The target is the bacterial aminoacrylate peracid reductase RutC: MARPVRVGNLVEVSGTAAADEQGNILGGDDYYEQTKAALRIIGEGLGQLGAFLEHVVRTRVYLRDPGRWEDAGRAHGEVFGQIRPANTIVGVAGFVDPRILVEVEATAVVEES

The starting antibody Fv has a heavy chain (HC) and a light chain (LC), each numbered sequentially: VH: EVQLVESGGGLVQPGGSLRLSCAASEFLSSSYAMSWVRQAPGKGLEWVSVIAPGDTTFYADSVKGRFTISRDSSKNTLYLQMNSLRAEDTAVYYCARLENGYYFYYWGQGTLVTVSS VL: DIQMTQPPSPLFASVGDRVTITCRASQSIGFFLAWYQQKPGKAPKLLIYKIDDLASGVPSRFSGSGSETEFTLTISSLQPDDFATYYCQQHLIMPYTFGQGTKVEIK

Here is the predicted structure of the unmutated complex.
Amino acid sequence: MARPVRVGNLVEVSGTAAADEQGNILGGDDYYEQTKAALRIIGEGLGQLGAFLEHVVRTRVYLRDPGRWEDAGRAHGEVFGQIRPANTIVGVAGFVDPRILVEVEATAVVEES
Amino acid sequence: EVQLVESGGGLVQPGGSLRLSCAASEFLSSSYAMSWVRQAPGKGLEWVSVIAPGDTTFYADSVKGRFTISRDSSKNTLYLQMNSLRAEDTAVYYCARLENGYYFYYWGQGTLVTVSS
Amino acid sequence: DIQMTQPPSPLFASVGDRVTITCRASQSIGFFLAWYQQKPGKAPKLLIYKIDDLASGVPSRFSGSGSETEFTLTISSLQPDDFATYYCQQHLIMPYTFGQGTKVEIK
């Protein structure tokens, strides 16, 4: 669930998993698909606060299994390959919900046009 | 169901100005992104401008500095102020509301702007 | 800017045909690809967003596929109502850009 907060031009999106509002896991047991779904949810959360993915300057990708980094990295690259935020991919011991393989957090900076 | 109706188009000379309006059937809050998209006669679609939630505005380079997008939520109305008009601005102008900030789900029927001597 | 290319146009087809319309992006756009249908004198209508998600009220004969830079819109069995112009559009990076359109005409 994307939970964005905005202070001035800074938008922070908390760790976002591939889960809908009913708690169903989107993307199954697939690191690439869960990362892709999480990024879609992040984009929607940014939009609610007047930001867009092109404003993202920082991402962090948290993996249950860091050995699957290439799958998550592929999904990230499909979205951010031209935007090129500073990115970190790391393994974690686990998530609150054991069905979650990936969480992503993002920071955006919006300059007025 | 959201319904959008544009108005304010017409014939104007180069260098002139027009203000387009887009009336919405449902409340237009600052929590929705709204956009203008134009289509020159016989040509494809071209994005013009978006006003995001919180009223931050963005423009295509071809109109930046000449066009201003705004809205008045108390009147459920989106505006496009077009100044220093050029022949290449001739088009049907559509207003649209974006869903989830990213795709144009609701469209008006368009209003024609003709910029000609 | 990201260019969206839709060759060729017009595309001639008969009722009942399977119709495939292609779209190429000049750089990766992830899943930020939408398809619109437009009939003469009418506003565009959203058909598909996020590559393959059908908009509300869109018949199931429409489907989308693709990834990264190459995308397709498929009409599994063309109906009389489907003779129109179809635009792909990316919404990853401003300016949001549309393909030139592919007109589906009666054969």

All structures and outcomes here are computed rather than measured, with each design judged at its predicted binding interface.

## Design 1

HC S31K/A52S/N100S scores below the starting template, and the model cannot place it reliably on the target. In the template, HC A52 (CDR-H2) rests against target G50 and F52, HC N100 (CDR-H3) meets target E44, and HC S31 (CDR-H1) has no consistent partner. Without a dependable structure, the loss cannot be traced to any one mutation.

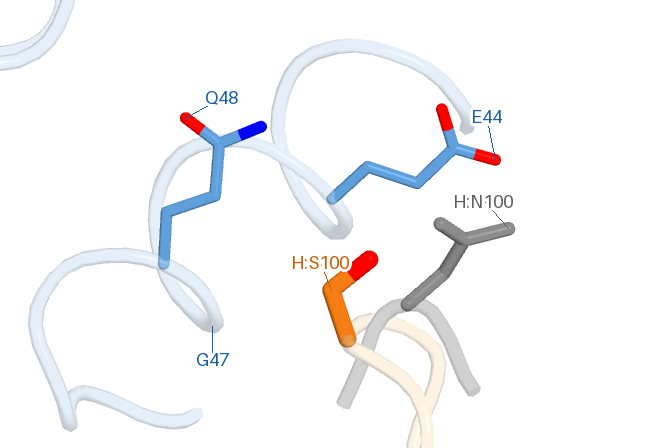
HC N100S is shown near target E44, G47 and Q48, with the old side chain in gray, the new one in orange and target residues in blue. Dashes in these pictures mark polar contacts in a single prediction; the discussion ignores those that don't recur across predictions.

## Design 2

HC P53V/T56N/N100P gives a large predicted gain and becomes the template. In CDR-H3, HC P100 extends the contact with target E44 to G47 and Q48. A compact, rigid ring plausibly suits this helix surface, where glycine leaves room for a close approach.

In CDR-H2, HC V53 keeps target Q48 and exchanges G50 for the hydrophobic L49. HC T56 only packed against target E112, whereas the asparagine hydrogen-bonds to E112 and R6 and lies against V110. Nearby, HC T57 gains hydrogen bonding to target S113, and HC L98 reaches target F52. The three mutations share the credit.

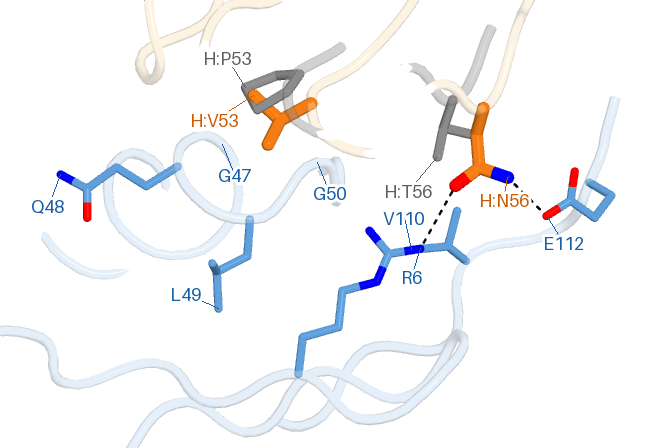
HC P53V/T56N is shown with target R6, Q48, L49, G50, V110 and E112.

## Design 3

HC Y102L with LC G30E/I93Y scores far below the template, and its binding mode is uncertain. Leucine cannot reproduce the hydrogen bonds from HC Y102 (CDR-H3) to the backbone of target G43 and A51. LC G30 (CDR-L1) shares a backbone hydrogen bond with target E78, so a glutamate there may be repelled. In CDR-L3, tyrosine adds bulk where LC I93 meets target I83.

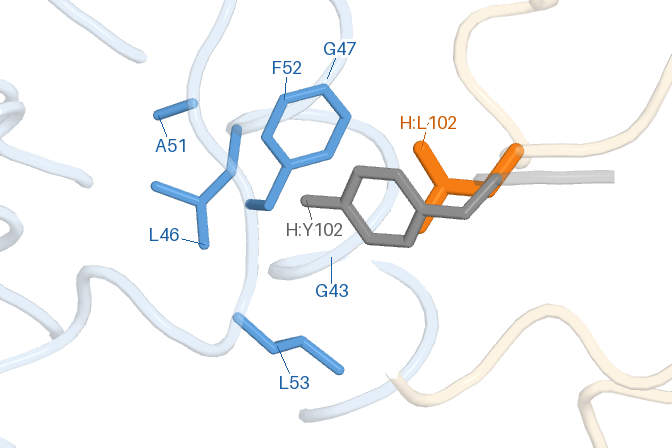
HC Y102L is shown with target G43, G47, A51, F52 and L53.

## Design 4

HC Y102T with LC Y96W scores level with the template, which is retained. HC T102 keeps only target F52, giving up the tyrosine's backbone hydrogen bonds and its packing against G43, G47 and L53. In CDR-L3, LC W96 lies against target F52, which the tyrosine only grazed. The larger ring may offset the losses, although neither mutation is tested alone.

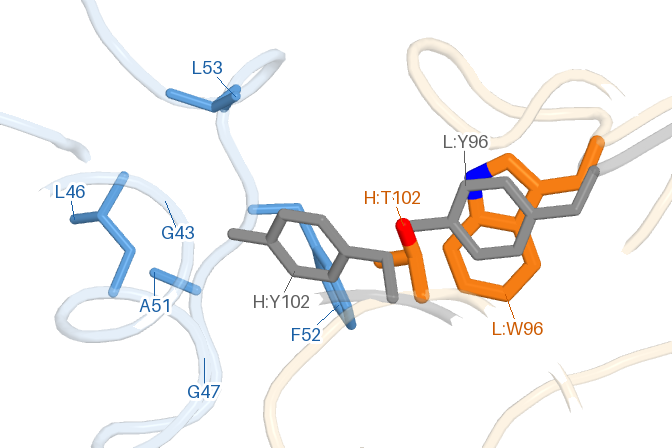
HC Y102T and LC Y96W are shown around target G43, G47, A51, F52 and L53.

## Design 5

A large predicted loss follows HC T57Q with LC F32W/L92F, and no reliable complex emerges. Glutamine replaces the CDR-H2 threonine that hydrogen-bonds to target S113. LC F32 (CDR-L1) sits against target L53 and V79, which LC L92 (CDR-L3) also brushes. Enlarging both residues at once could crowd this hydrophobic patch.

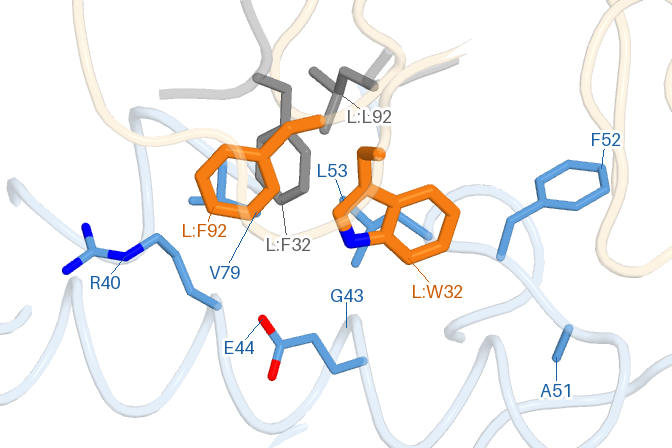
LC F32W/L92F is shown with target F52, L53 and V79.

## Design 6

HC F58Y with LC L92Y scores above the template and replaces it. LC L92 made only glancing contacts, but the tyrosine packs against target L53, V79, Q82 and I83 and hydrogen-bonds to the V79 backbone. In CDR-H2, HC Y58 keeps target F52 and H55, adds E111 and S113, and hydrogen-bonds to the E111 backbone. Both sites appear to suit a ring that covers nonpolar surface and ends in a hydroxyl.

Elsewhere, LC D52 and D53 (CDR-L2) form salt bridges with target R40, while HC N56 loses target R6 and V110.

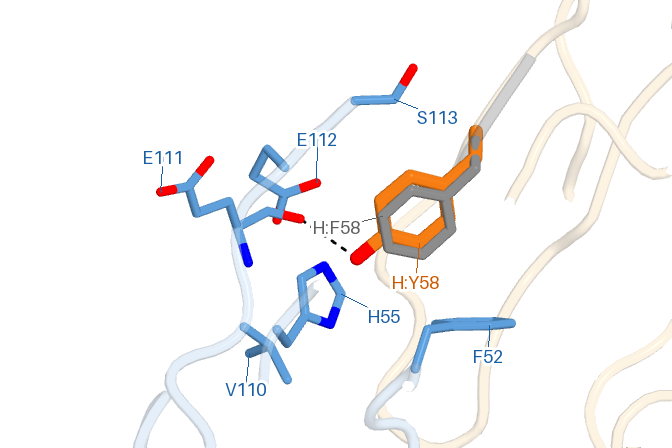
HC F58Y is shown with target F52, H55, E111 and S113.

## Design 7

HC Y59L/P100R with LC F31V falls far below the template, with no trustworthy placement on the target. Arginine puts a long, charged chain where HC P100 fits against target E44, G47 and Q48. Valine probably cannot span target K36, R40 and V79 as LC F31 (CDR-L1) does. HC Y59 (CDR-H2) only skims target S113, so its contacts offer little explanation.

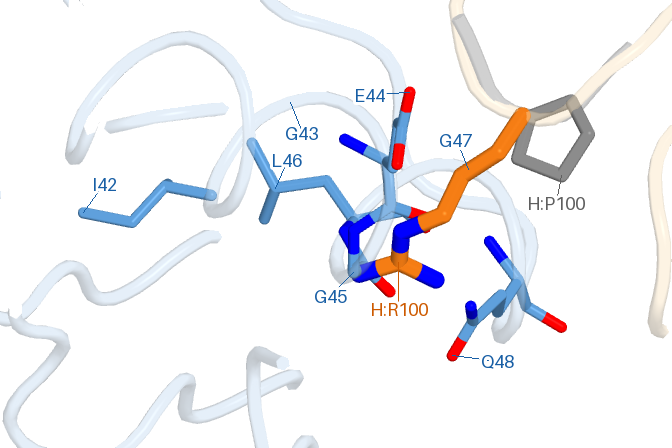
HC P100R, laid onto the template's pose, is shown with target G43, E44, G47 and Q48.

## Design 8

HC L98F with LC G30K/Y96H is a large predicted loss, and the model does not settle on a binding mode. In this template HC L98 (CDR-H3) has no stable contact, LC G30 lightly touches target E78, and LC Y96 lies against target F52. Lysine could in principle pair with target E78, but it may lack room at a glycine site. The cause remains unresolved.

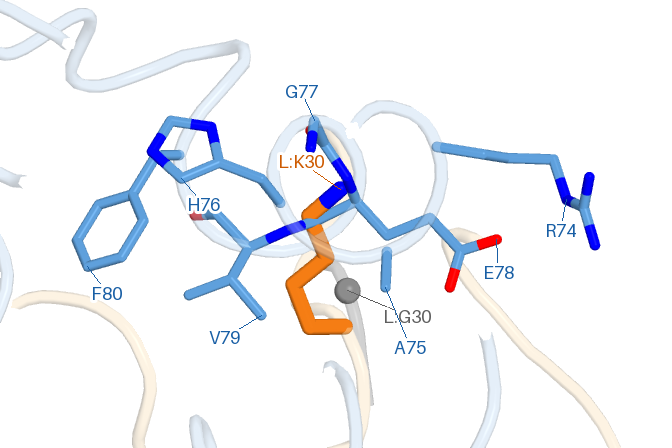
LC G30K, laid onto the template's pose, is shown with target G77, E78 and V79.

## Design 9

HC L98N/P100V with LC D53T scores far below the template. HC V100 retains target E44 but loses G47 and Q48. LC T53 cannot keep the aspartate's salt bridge to target R40, and the neighboring bridge from LC D52 also disappears. Both the reduced helix packing and the lost charge pairing are plausible causes. HC position 98 has no consistent contact before or after.

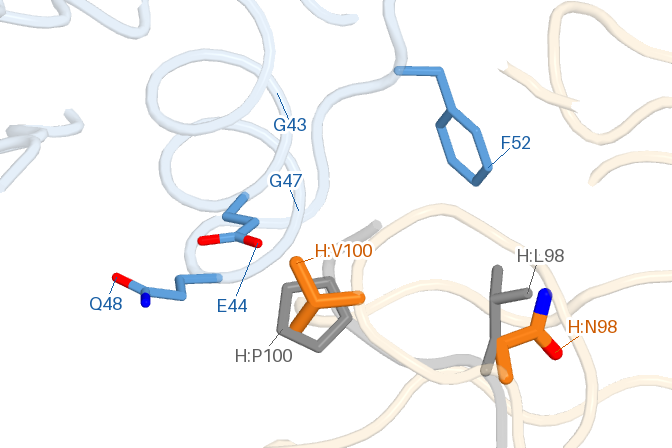
HC L98N/P100V is shown with target E44, G47, Q48 and F52.

## Design 10

LC F32N/Y92D produces a large predicted loss and an unreliable pose. In the template, both aromatic rings cover target L53 and V79, and LC Y92 also reaches Q82 and I83. Short polar side chains would leave this hydrophobic surface poorly covered, and burying an aspartate against it is likely to be costly.

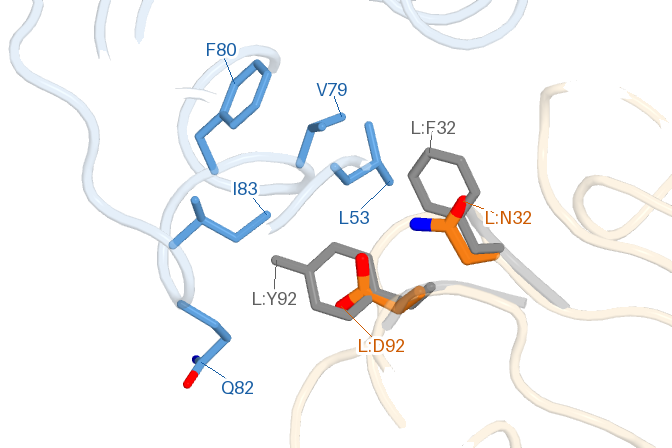
LC F32N/Y92D, laid onto the template's pose, is shown with target L53, V79, Q82 and I83.

## Design 11

HC N56Y with LC Y96F leaves the score essentially unchanged, and the template stays. HC Y56 turns the asparagine's faint contacts with target V110, E111 and E112 into packing and hydrogen-bonds to target N9. The contacts do not explain why this brings no gain. LC F96 still meets target F52, suggesting that the hydroxyl is dispensable there.

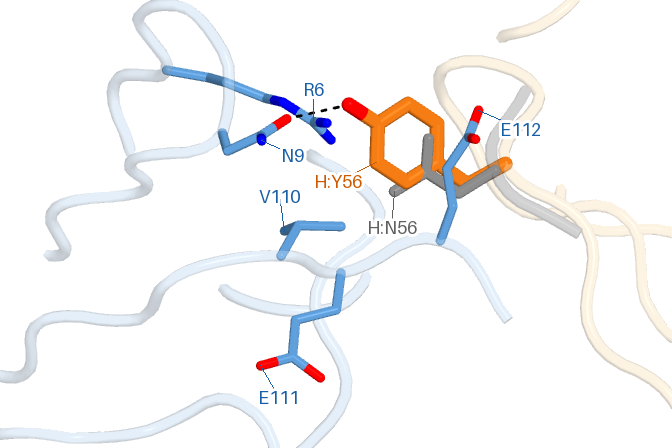
HC N56Y is shown with target R6, N9, V110, E111 and E112.

## Design 12

LC G30A/I93L/M94K yields a predicted gain and is carried forward as the template. In CDR-L3, LC K94 preserves the methionine's packing against target F52 and its backbone hydrogen bond to E54, and adds a salt bridge to E54. Lysine suits such a site because its aliphatic stem can pack while its tip pairs with the acid. LC L93 keeps target E54 and adds I83, and the methyl of LC A30 firms up contact with target E78 and reaches V79.

LC Q27 and S28 (CDR-L1) also gain hydrogen bonds to target Q82, while HC Y58 loses target H55. No single mutation can be credited.

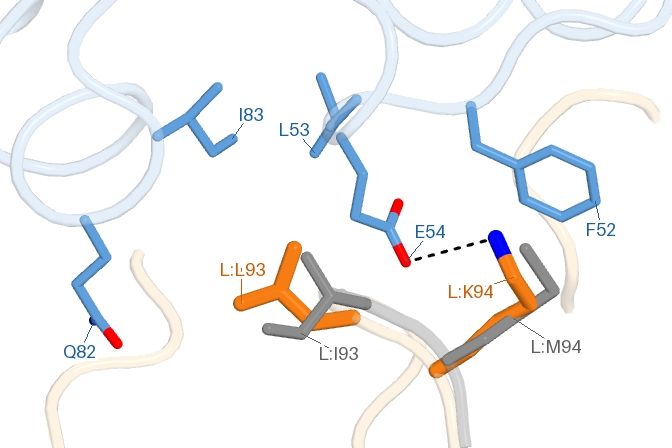
LC I93L/M94K is shown with target F52, E54 and I83.

## Design 13

LC F31G/Y92N scores below the template. LC F31 spans target K36, L39, R40 and V79, whereas glycine only grazes R40. LC N92 loses the tyrosine's hydrogen bond to the target V79 backbone and makes only faint contact with L53, E78 and V79. The CDR-L1 hydrogen bonds to target Q82 also vanish, suggesting that the rings help seat the neighboring residues.

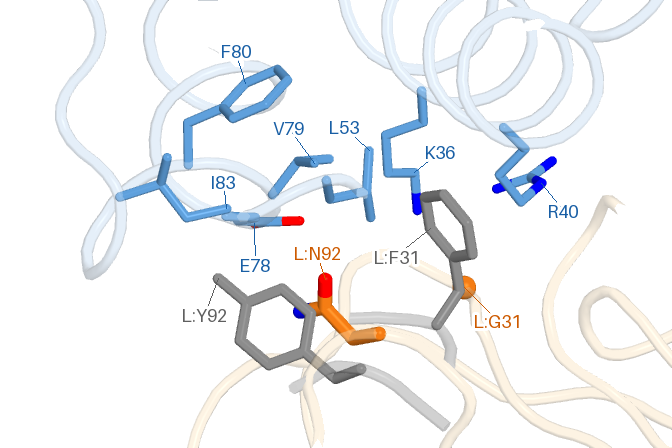
LC F31G/Y92N is shown with target K36, R40, L53, E78 and V79.

## Design 14

HC N56V with LC K50H/Y96H ties with the template and is not adopted. In CDR-L2, LC H50 still packs against target R40 but loses the backbone hydrogen bond to it and the salt bridge to E44. It also removes a positive charge from beside R40, which may compensate. HC V56 trades a hydrogen bond to the target E111 backbone for packing, and LC H96 maintains contact with target F52.

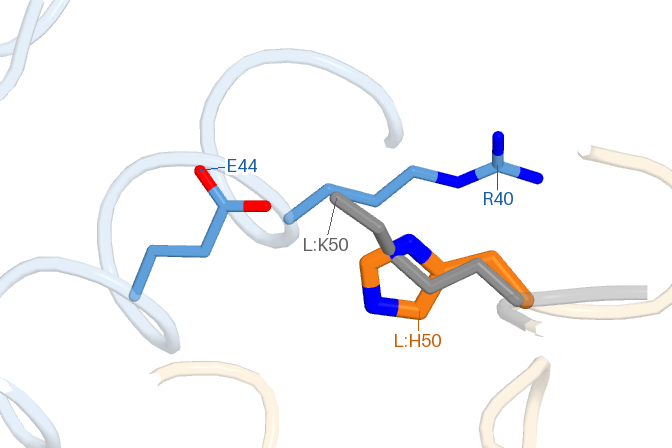
LC K50H is shown with target R40 and E44.

## Design 15

With LC F31L/Y92Q, the result is a predicted loss. LC L31 keeps target K36 and R40 but no longer reaches the hydrophobic L39 and V79. LC Q92 hydrogen-bonds to the backbone of target E78 and V79, yet lacks the tyrosine's packing against L53 and V79. The CDR-L1 bonds to target Q82 are lost too. Polar contacts appear to be a poor substitute for aromatic coverage here.

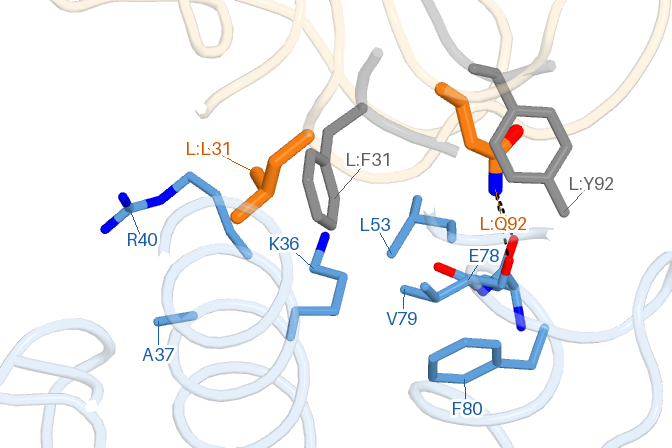
LC F31L/Y92Q is shown with target K36, R40, L53, E78 and V79.

## Design 16

HC V53L/P100G comes in below the template. HC L53 retains target L49 but loses G50, and HC G100 only skims the helix that the proline packed against. HC G101 and Y103 gain hydrogen bonds to target E44, while HC N56 and Y58 lose theirs to E111. Glycine may loosen CDR-H3, and the longer leucine may displace CDR-H2.

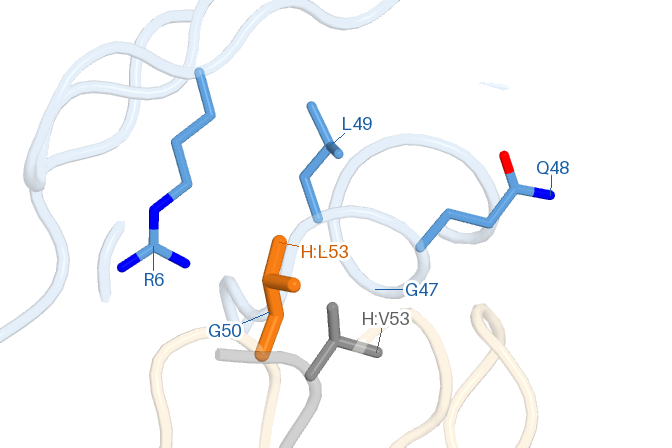
HC V53L is shown with target Q48, L49 and G50.

## Design 17

HC A52H with LC S28L scores below the template. HC H52 extends the alanine's contact with target F52 to G47, G50 and A51, and hydrogen-bonds to the A51 backbone. LC L28 preserves the backbone bond to target Q82. However, LC A30, F31 and F32 lose target E78, L39 and V79, respectively. The local gain may come at the cost of CDR-L1 packing, and either mutation could be responsible.

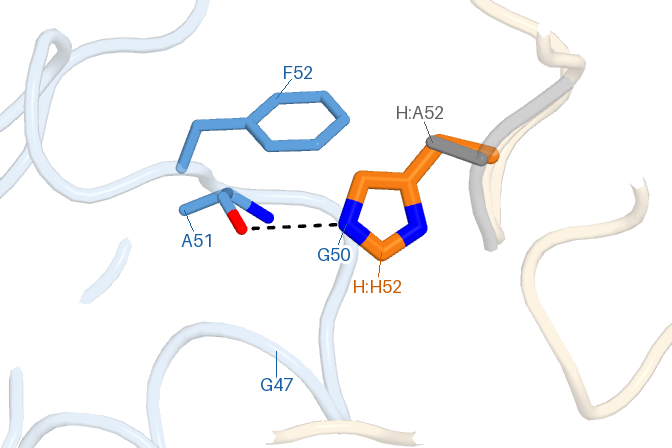
HC A52H is shown with target G47, G50, A51 and F52.

## Design 18

HC Y102N with LC F31P brings a large predicted loss. HC N102 keeps target F52 but loses G47 and the hydrogen bond to the A51 backbone. LC P31 retains only target R40, and LC S28 and A30 lose their contacts with target Q82, E78 and V79. Since HC Y102T was tolerated alongside LC Y96W, disruption of CDR-L1 may be the larger factor, although the two effects are not separated.

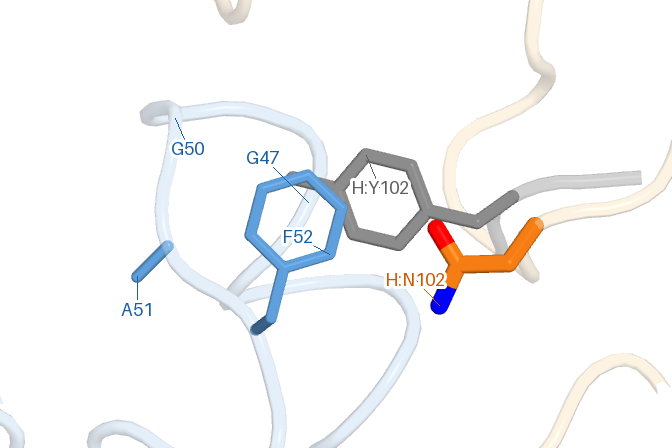
HC Y102N is shown with target G47, G50, A51 and F52.

## The resulting design

Design 12 is the best overall, scoring far above the start with a confidently predicted interface. It carries HC P53V/T56N/F58Y/N100P and LC G30A/L92Y/I93L/M94K.

Its sequence is: VH: EVQLVESGGGLVQPGGSLRLSCAASEFLSSSYAMSWVRQAPGKGLEWVSVIAVGDNTYYADSVKGRFTISRDSSKNTLYLQMNSLRAEDTAVYYCARLEPGYYFYYWGQGTLVTVSS VL: DIQMTQPPSPLFASVGDRVTITCRASQSIAFFLAWYQQKPGKAPKLLIYKIDDLASGVPSRFSGSGSETEFTLTISSLQPDDFATYYCQQHYLKPYTFGQGTKVEIK

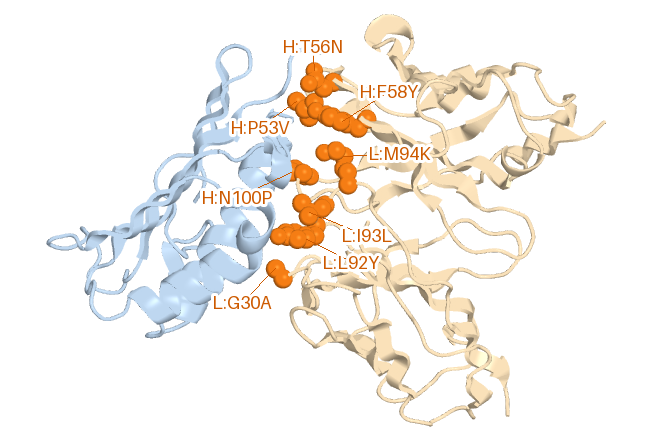
The final complex is shown with the target in pale blue, the binder in pale orange and side chains that differ from the start as orange spheres.

## What the predictions favor

Because every design combines mutations, preferences at single positions are inferences. The predictions most consistently favor aromatic coverage of target L39, L53 and V79 by LC F31, F32 and Y92, with the tyrosine also bonding to the V79 backbone. Every design that shrinks one of these rings scores lower.

Against the target helix at E44, G47 and Q48, they favor a compact proline at HC 100. Target F52 is surrounded by HC A52, Y58 and Y102 and LC K94 and Y96, and the tyrosines at HC 58 and 102 also hydrogen-bond to target E111 and A51. Valine at HC 53 and leucine at LC 93 supply hydrophobic contact with target L49 and I83. Complementary charges complete the interface, with LC K94 facing target E54 and LC D52 and D53 facing target R40.

HC 56, LC 50 and LC 96 appear more tolerant, as does HC 102 when threonine is paired with LC W96. The changes to avoid are smaller side chains at LC 31, 32 and 92, replacement of HC P100, and, more tentatively, long charged residues in place of the small one at LC 30. Extra local contacts do not ensure a predicted gain, particularly when CDR-L1 packing is lost in exchange.